The target is a YlxR domain-containing protein from Arthrobacter: MAAPTSAPLRTCVGCRRRETQDQLIRLATVTSDAGENLVVVDARRRVGGRGAWLHPTTECLALAQRKRAFARAFRSAVVSDGLEEKLAPHSVPTGAETPQGTTVLSESGSEI

The starting design is a 94-residue minibinder: MTLKEVFEEFIEDSKENIEYYEKRFENMSEDEWRDFENFVIIYFDIYVLDKYPEYEDEADKFIDKMDKFFNKNRLKRYELKSAYEVLRLIEKLA

Predicted structure:
């Protein structure tokens, strides 16, 4: 017989793996002034209503969007565009910037 | 295999999570009740998509009935006695 149950597991709506909830972010919806249901990160769990849980990675976000998991989870049409940028505090930025130089800052161009 | 049997399988697979809600059922806040609603609806949908994708459309209709059940009972949730009672009532909607 296992020990008494611990805190509940959540399932990532993208990759579908079960995790403790501290491994995931909670997503919820808010209605915009224009009447759209926007998917937002609900870090404080203040937003009422239905929530979904997601690994804060672009891979899991893309899986959820491709599978239309947010519309299913929230039982409505939702806007999840732009969530990638809202995940940025939890992800390593992988900008496409070319390395600008070696290890030192270039001296600022004077003249011109 | 019926959708009702898929739901029963999901319940058994999720027994530890359901016991979490069962132990606190009588004292759940509105937020905790919504967590329970979300658990049942969202993770059953994920379970179906993962193990029984051929049931996707049928499960979608069943989940709509679950949503209506939870909306109807949210204000009177204290009349329900246990998480398992709720799950049995929901199963009848399948």
């Amino acid at each position: 017989m296992a020990a008494p149950t611990s805190a509940p597991l959540r399932t990532c709506v993208g990759c579908r793996r079960r995790e403790t909830q501290d491994q995931l972010i909670r997503l919820a919806t808010v209605t915009s002034d224009a009447g759209e249901n926007l998917v937002v990160v609900d870090a404080r769990r203040r937003v009422g209503g239905r929530g979904a849980w997601l690994h804060p990675t672009t891979e899991c976000l893309a899986l959820a969007q491709r599978k239309r998991a947010f519309a299913r989870a929230f039982r409505s049409a939702v806007v999840s565009d732009g969530l990638e940028e809202k995940l940025a505090p939890h992800s390593v930025p992988t900008g496409a910037e070319t390395p600008q130089g070696t290890t030192v800052l270039s001296e600022s161009g004077s003249e011109i | 295999m019926t959708l009702k049997e898929v739901f029963e399988e999901f319940i058994e697979d999720s027994k530890e999570n359901i016991e979490y809600y069962e132990k606190r059922f009588e004292n759940m806040s509105e937020d905790e009740w919504r967590d329970f609603e979300n658990f049942v609806i969202i993770y059953f949908d994920i379970y179906v998509l993962d193990k029984y994708p051929e049931y996707e459309d049928e499960a979608d209709k069943f989940i709509d009935k679950m949503d209506k059940f939870f909306n109807k009972n949210r204000l009177k949730r204290y009349e329900l006695k246990s998480a398992y009672e709720v799950l049995r009532l929901i199963e009848k909607l399948a």

The site is rich in arginine. The binder's first helix meets target Ala7, Pro8 and Arg18. Its second lies across target Arg10, Thr11, Val13, Arg16, Arg50 and Arg72, and its third presents acidic side chains to target Arg50, Arg72 and Arg75. Every structure and every effect on binding here is a computed prediction, not a measurement.

Q: How is the Y20I variant predicted to fare against the starting design?

A: It fares worse. Binder Tyr20, in the first helix, rests against target Ala7 and Pro8. Aromatic rings stack well on proline, and isoleucine may be a poor substitute, but the variant cannot be placed reliably on the target.

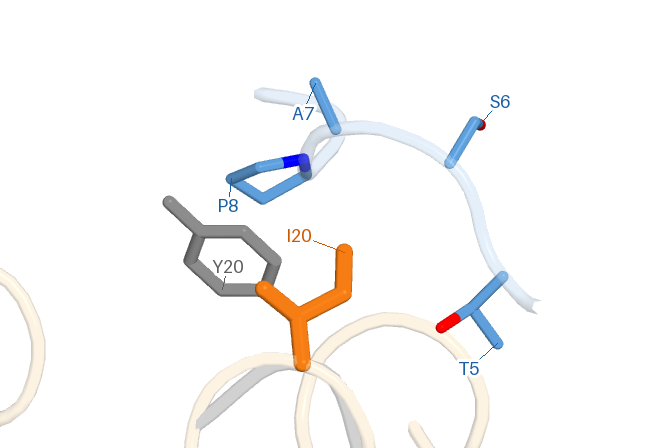
Y20I laid onto the earlier design's pose, with the old side chain gray, the new one orange, and target Thr5, Ser6, Ala7 and Pro8 blue. Dashes in these pictures mark polar contacts in a single prediction; the text counts only contacts that most of the models share.

Q: Can I order D67E without expecting to lose binding?

A: Yes, predicted binding holds steady. At binder position 67, in the third helix, either acid forms a salt bridge with target Arg50, so the extra length seems to matter little. The starting design stays.

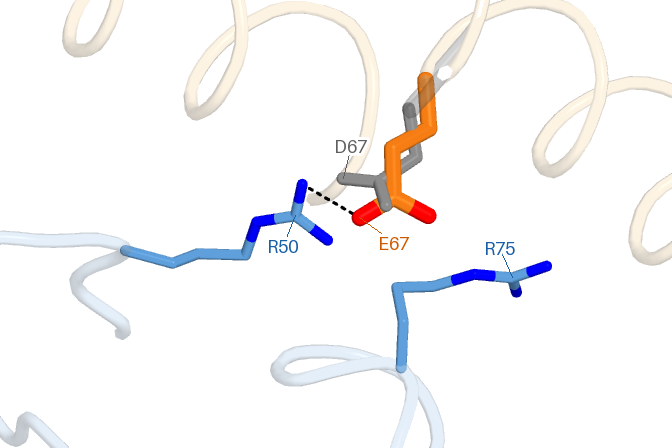
D67E beside target Arg50 and Arg75.

Q: Can the I42W+D45Q variant out-bind the starting design in the predictions?

A: No, it falls short. In the binder's second helix, Ile42 sits against target Arg50 and Ala73, while binder Asp45 pairs with target Arg72. The variant has no dependable modelled position. Either tryptophan's bulk or the lost charge could be responsible.

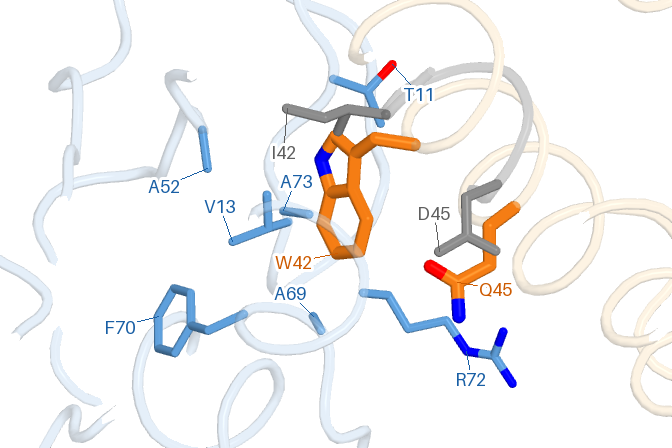
I42W+D45Q among target residues including Val13, Ala52, Arg72 and Ala73.

Q: Is the D31F+D35E variant predicted to be a stronger binder?

A: Yes, and it becomes the best design so far. Both swaps lie in the second helix. Binder Asp31 has no lasting partner, whereas Phe31 lies against target Arg26 and Arg45, whose flat charged groups suit an aromatic ring. Binder Glu35 keeps aspartate's salt bridge to target Arg10, adds one to Arg26 and hydrogen-bonds to Trp53, plausibly through its longer reach. Binder Asn17 also gains contact with target Pro8. The swaps arrive together, so neither takes sole credit.

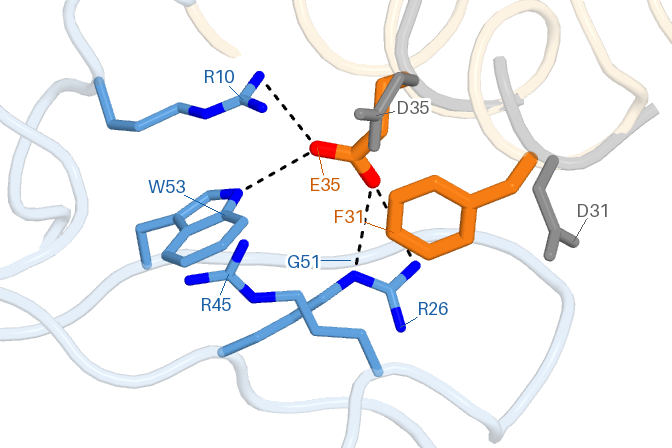
D31F+D35E with target Arg10, Arg26, Arg45, Gly51 and Trp53.

Q: Does F31R+L49I undermine what the best design so far does well?

A: Yes, predicted binding falls sharply. Before the swaps, binder Phe31 contacts target Arg26 and Arg45, and binder Leu49, farther along the second helix, contacts target Arg16 and Arg72. Afterward, no trustworthy arrangement emerges. An arginine facing arginines may be repelled, though isoleucine's different branching could also contribute.

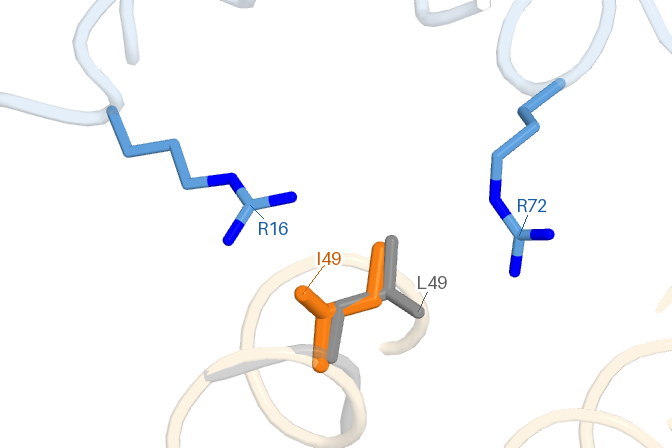
L49I laid onto the earlier design's pose, near target Arg16 and Arg72.

Q: Does N17T+D50V leave predicted binding unchanged?

A: Yes, roughly, and the swaps are not kept. In the binder's first helix, Thr17 touches target Pro8 as asparagine does. In its second, Val50 gives up aspartate's salt bridge and only grazes target Arg16. Binder Asp13 also loses its bridge to target Arg18, and binder Tyr21 its hydrogen bond to target Arg10. The contacts do not explain why these losses cost so little.

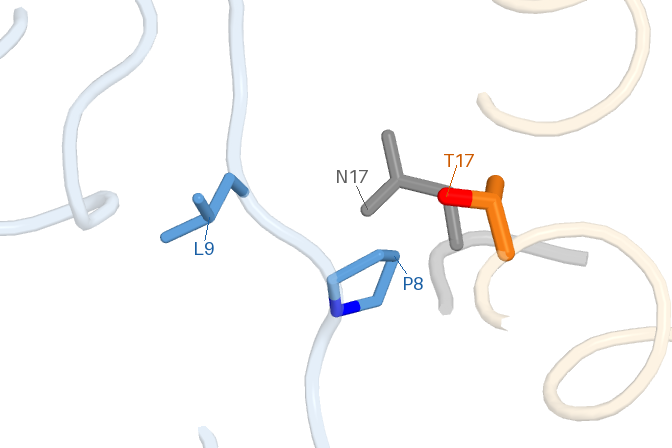
N17T beside target Pro8 and Leu9.

Q: How does the N17H+D45G variant compare with the best design so far?

A: It is predicted to fare worse. Binder His17 trades contact with target Pro8 for Leu9 and Arg10, hydrogen-bonding to the Leu9 backbone. Binder Gly45 cannot keep aspartate's salt bridge and hardly reaches target Arg72. Binder Tyr20, Tyr21 and Ile42 lose packing too. The missing acid, glycine's tendency to loosen helices and histidine's bulk are all possible causes.

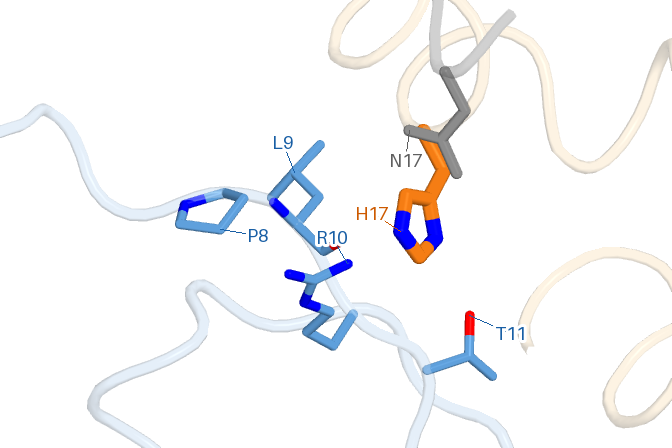
N17H with target Pro8, Leu9, Arg10 and Thr11.

Q: Can I order N38D+D50I without expecting to lose binding?

A: Yes, binding is predicted to improve, and both swaps are carried forward. In the second helix, binder Asp38 turns asparagine's hydrogen bond with target Arg50 into a salt bridge and keeps the bond to the target's Gly51 backbone. Binder Ile50 replaces a salt bridge with packing against target Arg16, a reminder that arginine offers a hydrocarbon stem as well as a charge. Either swap may drive the gain, which comes even though binder Glu35 loses its bonds to target Arg26 and Trp53.

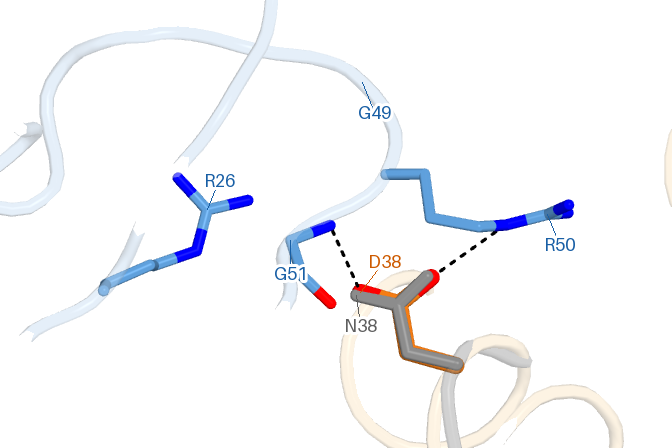
N38D with target Arg26, Gly49, Arg50 and Gly51.

Q: Is the I42Y+Y43I variant expected to out-bind the best design so far?

A: No, it falls far short. In the middle of the second helix, binder Ile42 fits against target Arg50, Ala52 and Ala73. Binder Tyr43 lies on target Arg10 and Thr11 and hydrogen-bonds to the latter's backbone. With the two exchanged, the binder's placement becomes uncertain. Tyrosine may crowd position 42, and isoleucine's side chain offers no hydrogen bond at 43.

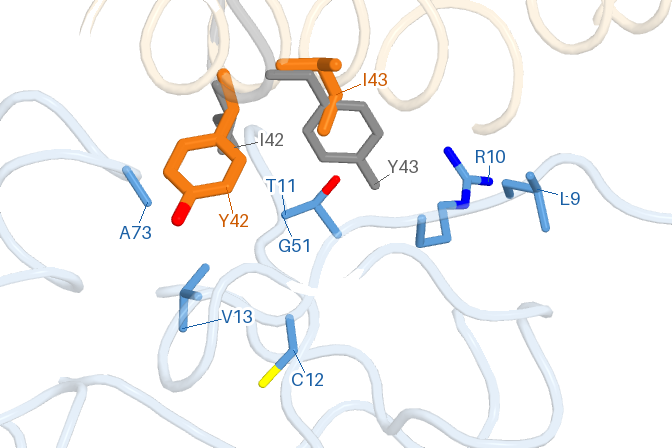
I42Y+Y43I among target residues including Arg10, Thr11, Val13 and Ala73.

Q: Is the N17M+D67E variant modelled as a stronger binder?

A: No, as a weaker one. Binder Met17 touches target Pro8 and Leu9 but lacks the hydrogen bond that Asn17 now makes to that leucine's backbone. Binder Glu67 bridges to target Arg75 as well as Arg50, while binder Asp13 loses its bridge to target Arg18. Since D67E alone is neutral in the starting design, suspicion falls on methionine, without proof.

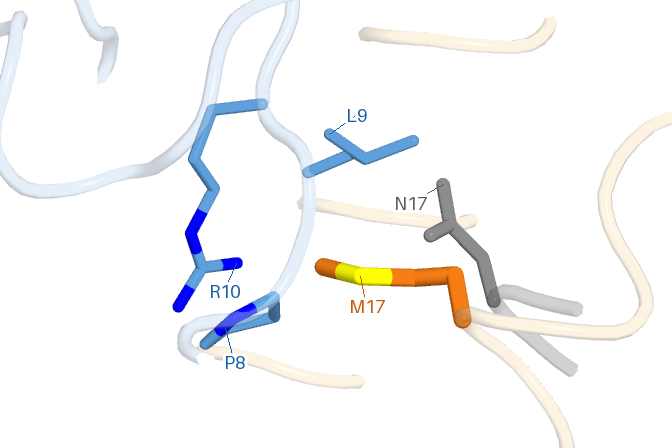
N17M beside target Pro8, Leu9 and Arg10.

Q: Does D38L+I46M undermine the best design so far?

A: Yes, the predicted loss is large. Binder Asp38 holds target Arg50 and the Gly51 backbone through bonds that leucine's side chain cannot make. Binder Ile46, also in the second helix, nestles among target Thr11, Val13 and Arg16, where the longer methionine may fit poorly. The variant yields no reliable complex, so both explanations remain inferences.

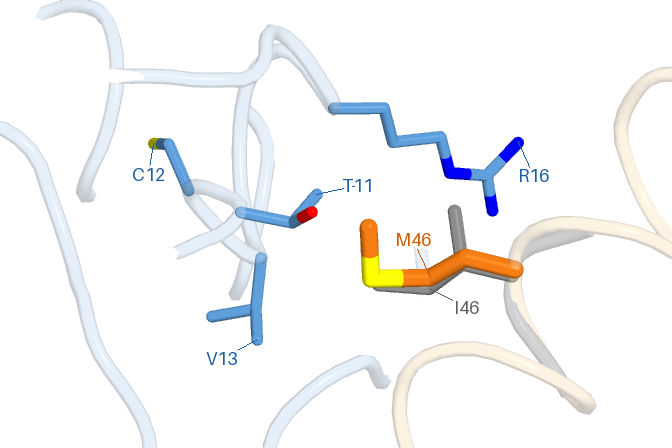
I46M laid onto the earlier design's pose, near target Thr11, Cys12, Val13 and Arg16.

Q: Does N17L leave predicted binding unchanged?

A: No, it goes down. Binder Leu17 still touches target Pro8, but the hydrogen bond to the target's Leu9 backbone disappears, and binder Tyr20 loses contact with target Ser6. Leucine resembles asparagine in shape, so this single swap suggests that the polar group matters.

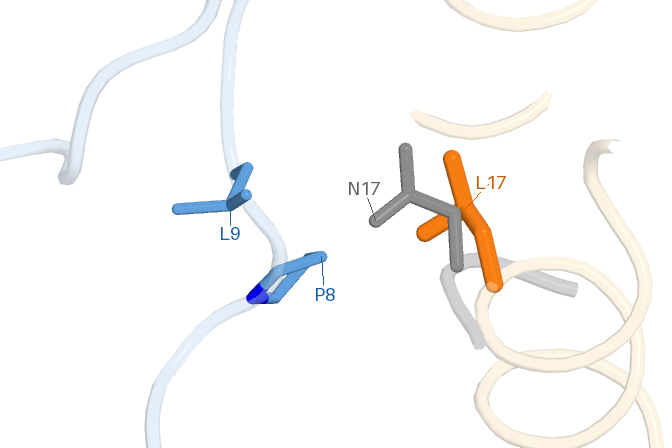
N17L beside target Pro8 and Leu9.

Q: How does the N17Y+D67N variant fare?

A: Worse than the best design so far, by prediction. Binder Tyr17 keeps the contact with target Pro8 and the Leu9 backbone bond, adding packing against target Leu9 and Arg18. However, binder Asp13 loses its salt bridge to that arginine, and binder Asn67 reduces the bridge with target Arg50 to a hydrogen bond. The lost charge pairs may outweigh the added packing.

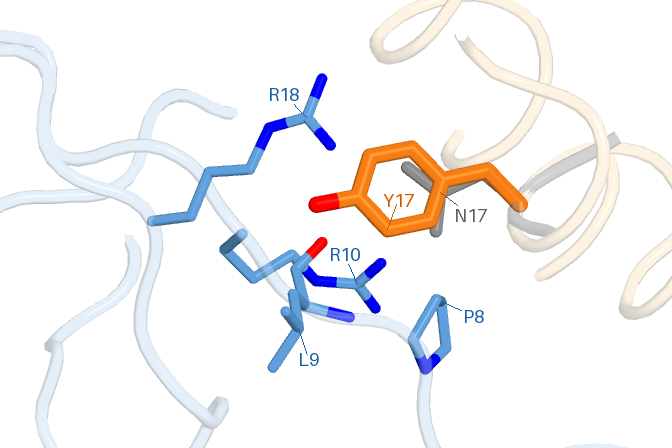
N17Y with target Pro8, Leu9, Arg10 and Arg18.

Q: Can I order I63M without expecting to lose binding?

A: Yes, predicted binding improves, and the swap is kept. In the third helix, binder Ile63 touches only target Arg75, while Met63 reaches target Arg72 as well. Binder Asp45 and Asp60 gain packing against that same Arg72, and binder Glu56 gains a backbone hydrogen bond with it, although binder Ile42 loses target Ala52. The longer, flexible side chain seems to help this region settle around the arginine.

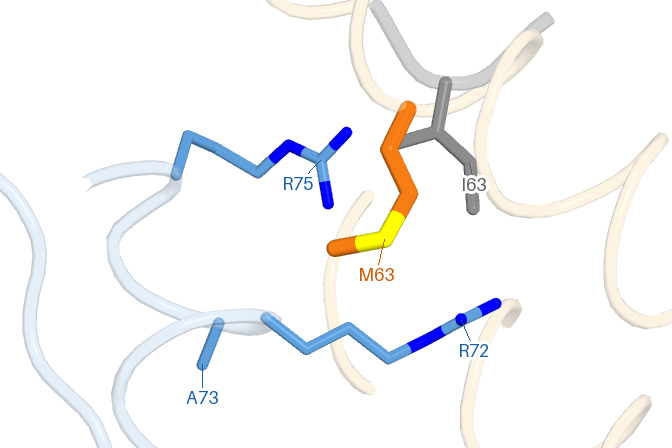
I63M with target Arg72, Ala73 and Arg75.

Q: Can the A59L variant out-bind the best design so far in the predictions?

A: No, it falls far short. Binder position 59, in the third helix, only brushes target Arg72, whether it holds alanine or leucine. The losses appear nearby: binder Asp45 stops packing against that arginine, binder Glu56 loses its backbone bond with it, and binder Leu49 leaves target Arg16. Leucine's bulk may disturb how the second and third helices sit together.

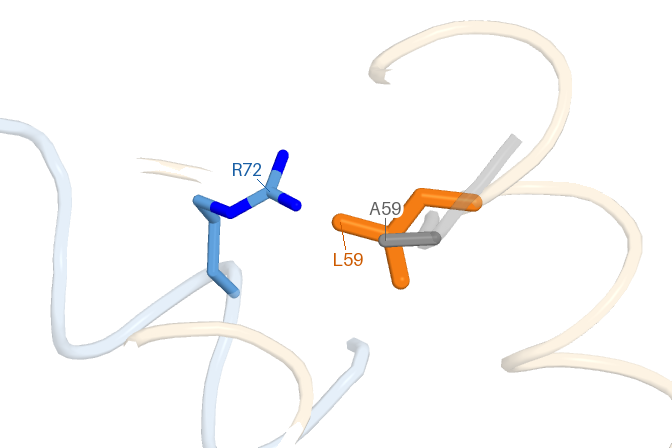
A59L beside target Arg72.

Q: Is the E19F+A59L variant predicted to be a stronger binder?

A: No, it is predicted to be far weaker. Binder position 19, in the first helix, makes no consistent target contact before or after, and binder Leu59 again just skims target Arg72. Binder Glu56 loses its backbone bond with that arginine, and binder Asp60 and Met63 their packing against it, though binder Tyr21 gains a hydrogen bond to target Arg10. A59L alone produces a large drop, and E19F does not rescue it.

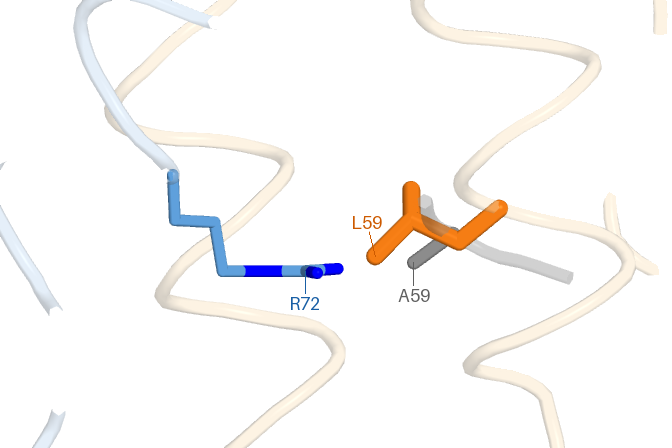
A59L in the E19F+A59L variant, beside target Arg72.

Q: Does Y43D undermine what the best design so far does well?

A: No, it is predicted to build on it, and the swap is kept. In the design it replaces, binder Tyr43 only packs against target Arg10 and Thr11. Binder Asp43 retains that packing, forms a salt bridge with target Arg10, and hydrogen-bonds to both the backbone and side chain of target Thr11. A small acid appears to suit this polar, positive spot. Elsewhere, binder Asn17 gains packing with target Leu9 and binder Glu35 a hydrogen bond to target Gln21. Binder Asp13 trades its bridge to target Arg18 for a backbone hydrogen bond, and binder Tyr20 loses target Ala7.

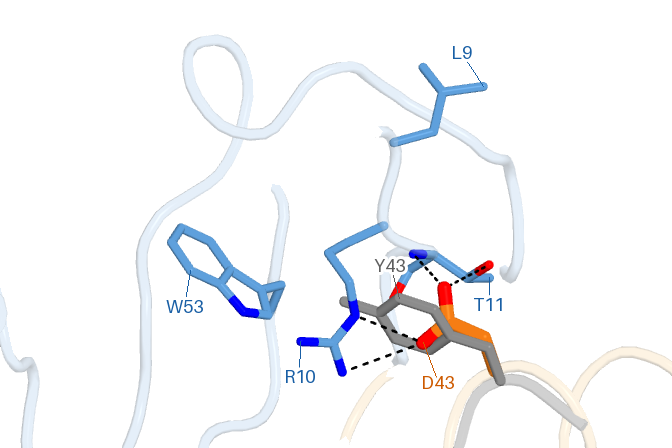
Y43D with target Leu9, Arg10, Thr11 and Trp53.

The best design overall carries D31F+D35E+N38D+Y43D+D50I+I63M. It is predicted to bind far better than the starting design, with a confidently modelled interface.

Its sequence is: MTLKEVFEEFIEDSKENIEYYEKRFENMSEFEWREFEDFVIIDFDIYVLIKYPEYEDEADKFMDKMDKFFNKNRLKRYELKSAYEVLRLIEKLA

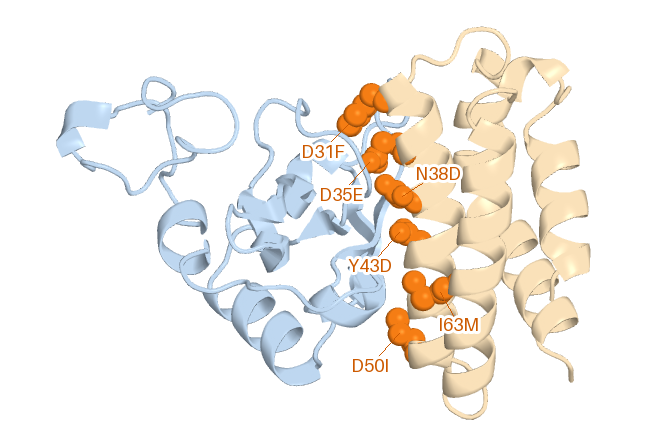
The whole final complex, with the target pale blue, the binder pale orange and side chains that differ from the start as orange spheres.

So what does this target want from a binder? The predictions favor acids that pair with its arginines, alongside nonpolar side chains that lie against them. The binder's second helix carries most of the interface, with acids at 35 and 43 for target Arg10, at 38 for target Arg50 and at 45 for target Arg72. Around these sit an aromatic ring at 31 and aliphatic side chains at 42, 46, 49 and 50. Of these positions, only 43 is tested alone. In the third helix, the predictions favor methionine at 63, spanning target Arg72 and Arg75, amid acids at 56, 60, 64 and 67. In the first, they favor tyrosine at 20 against target Pro8 and a small polar residue at 17 near the target's Leu9 backbone.

They disfavor leucine at binder positions 17 and 59 and isoleucine at 20. Less certainly, because the evidence comes from paired swaps, they also argue against a positive charge at 31, large rings at 42, and removing the acids at 38 and 45.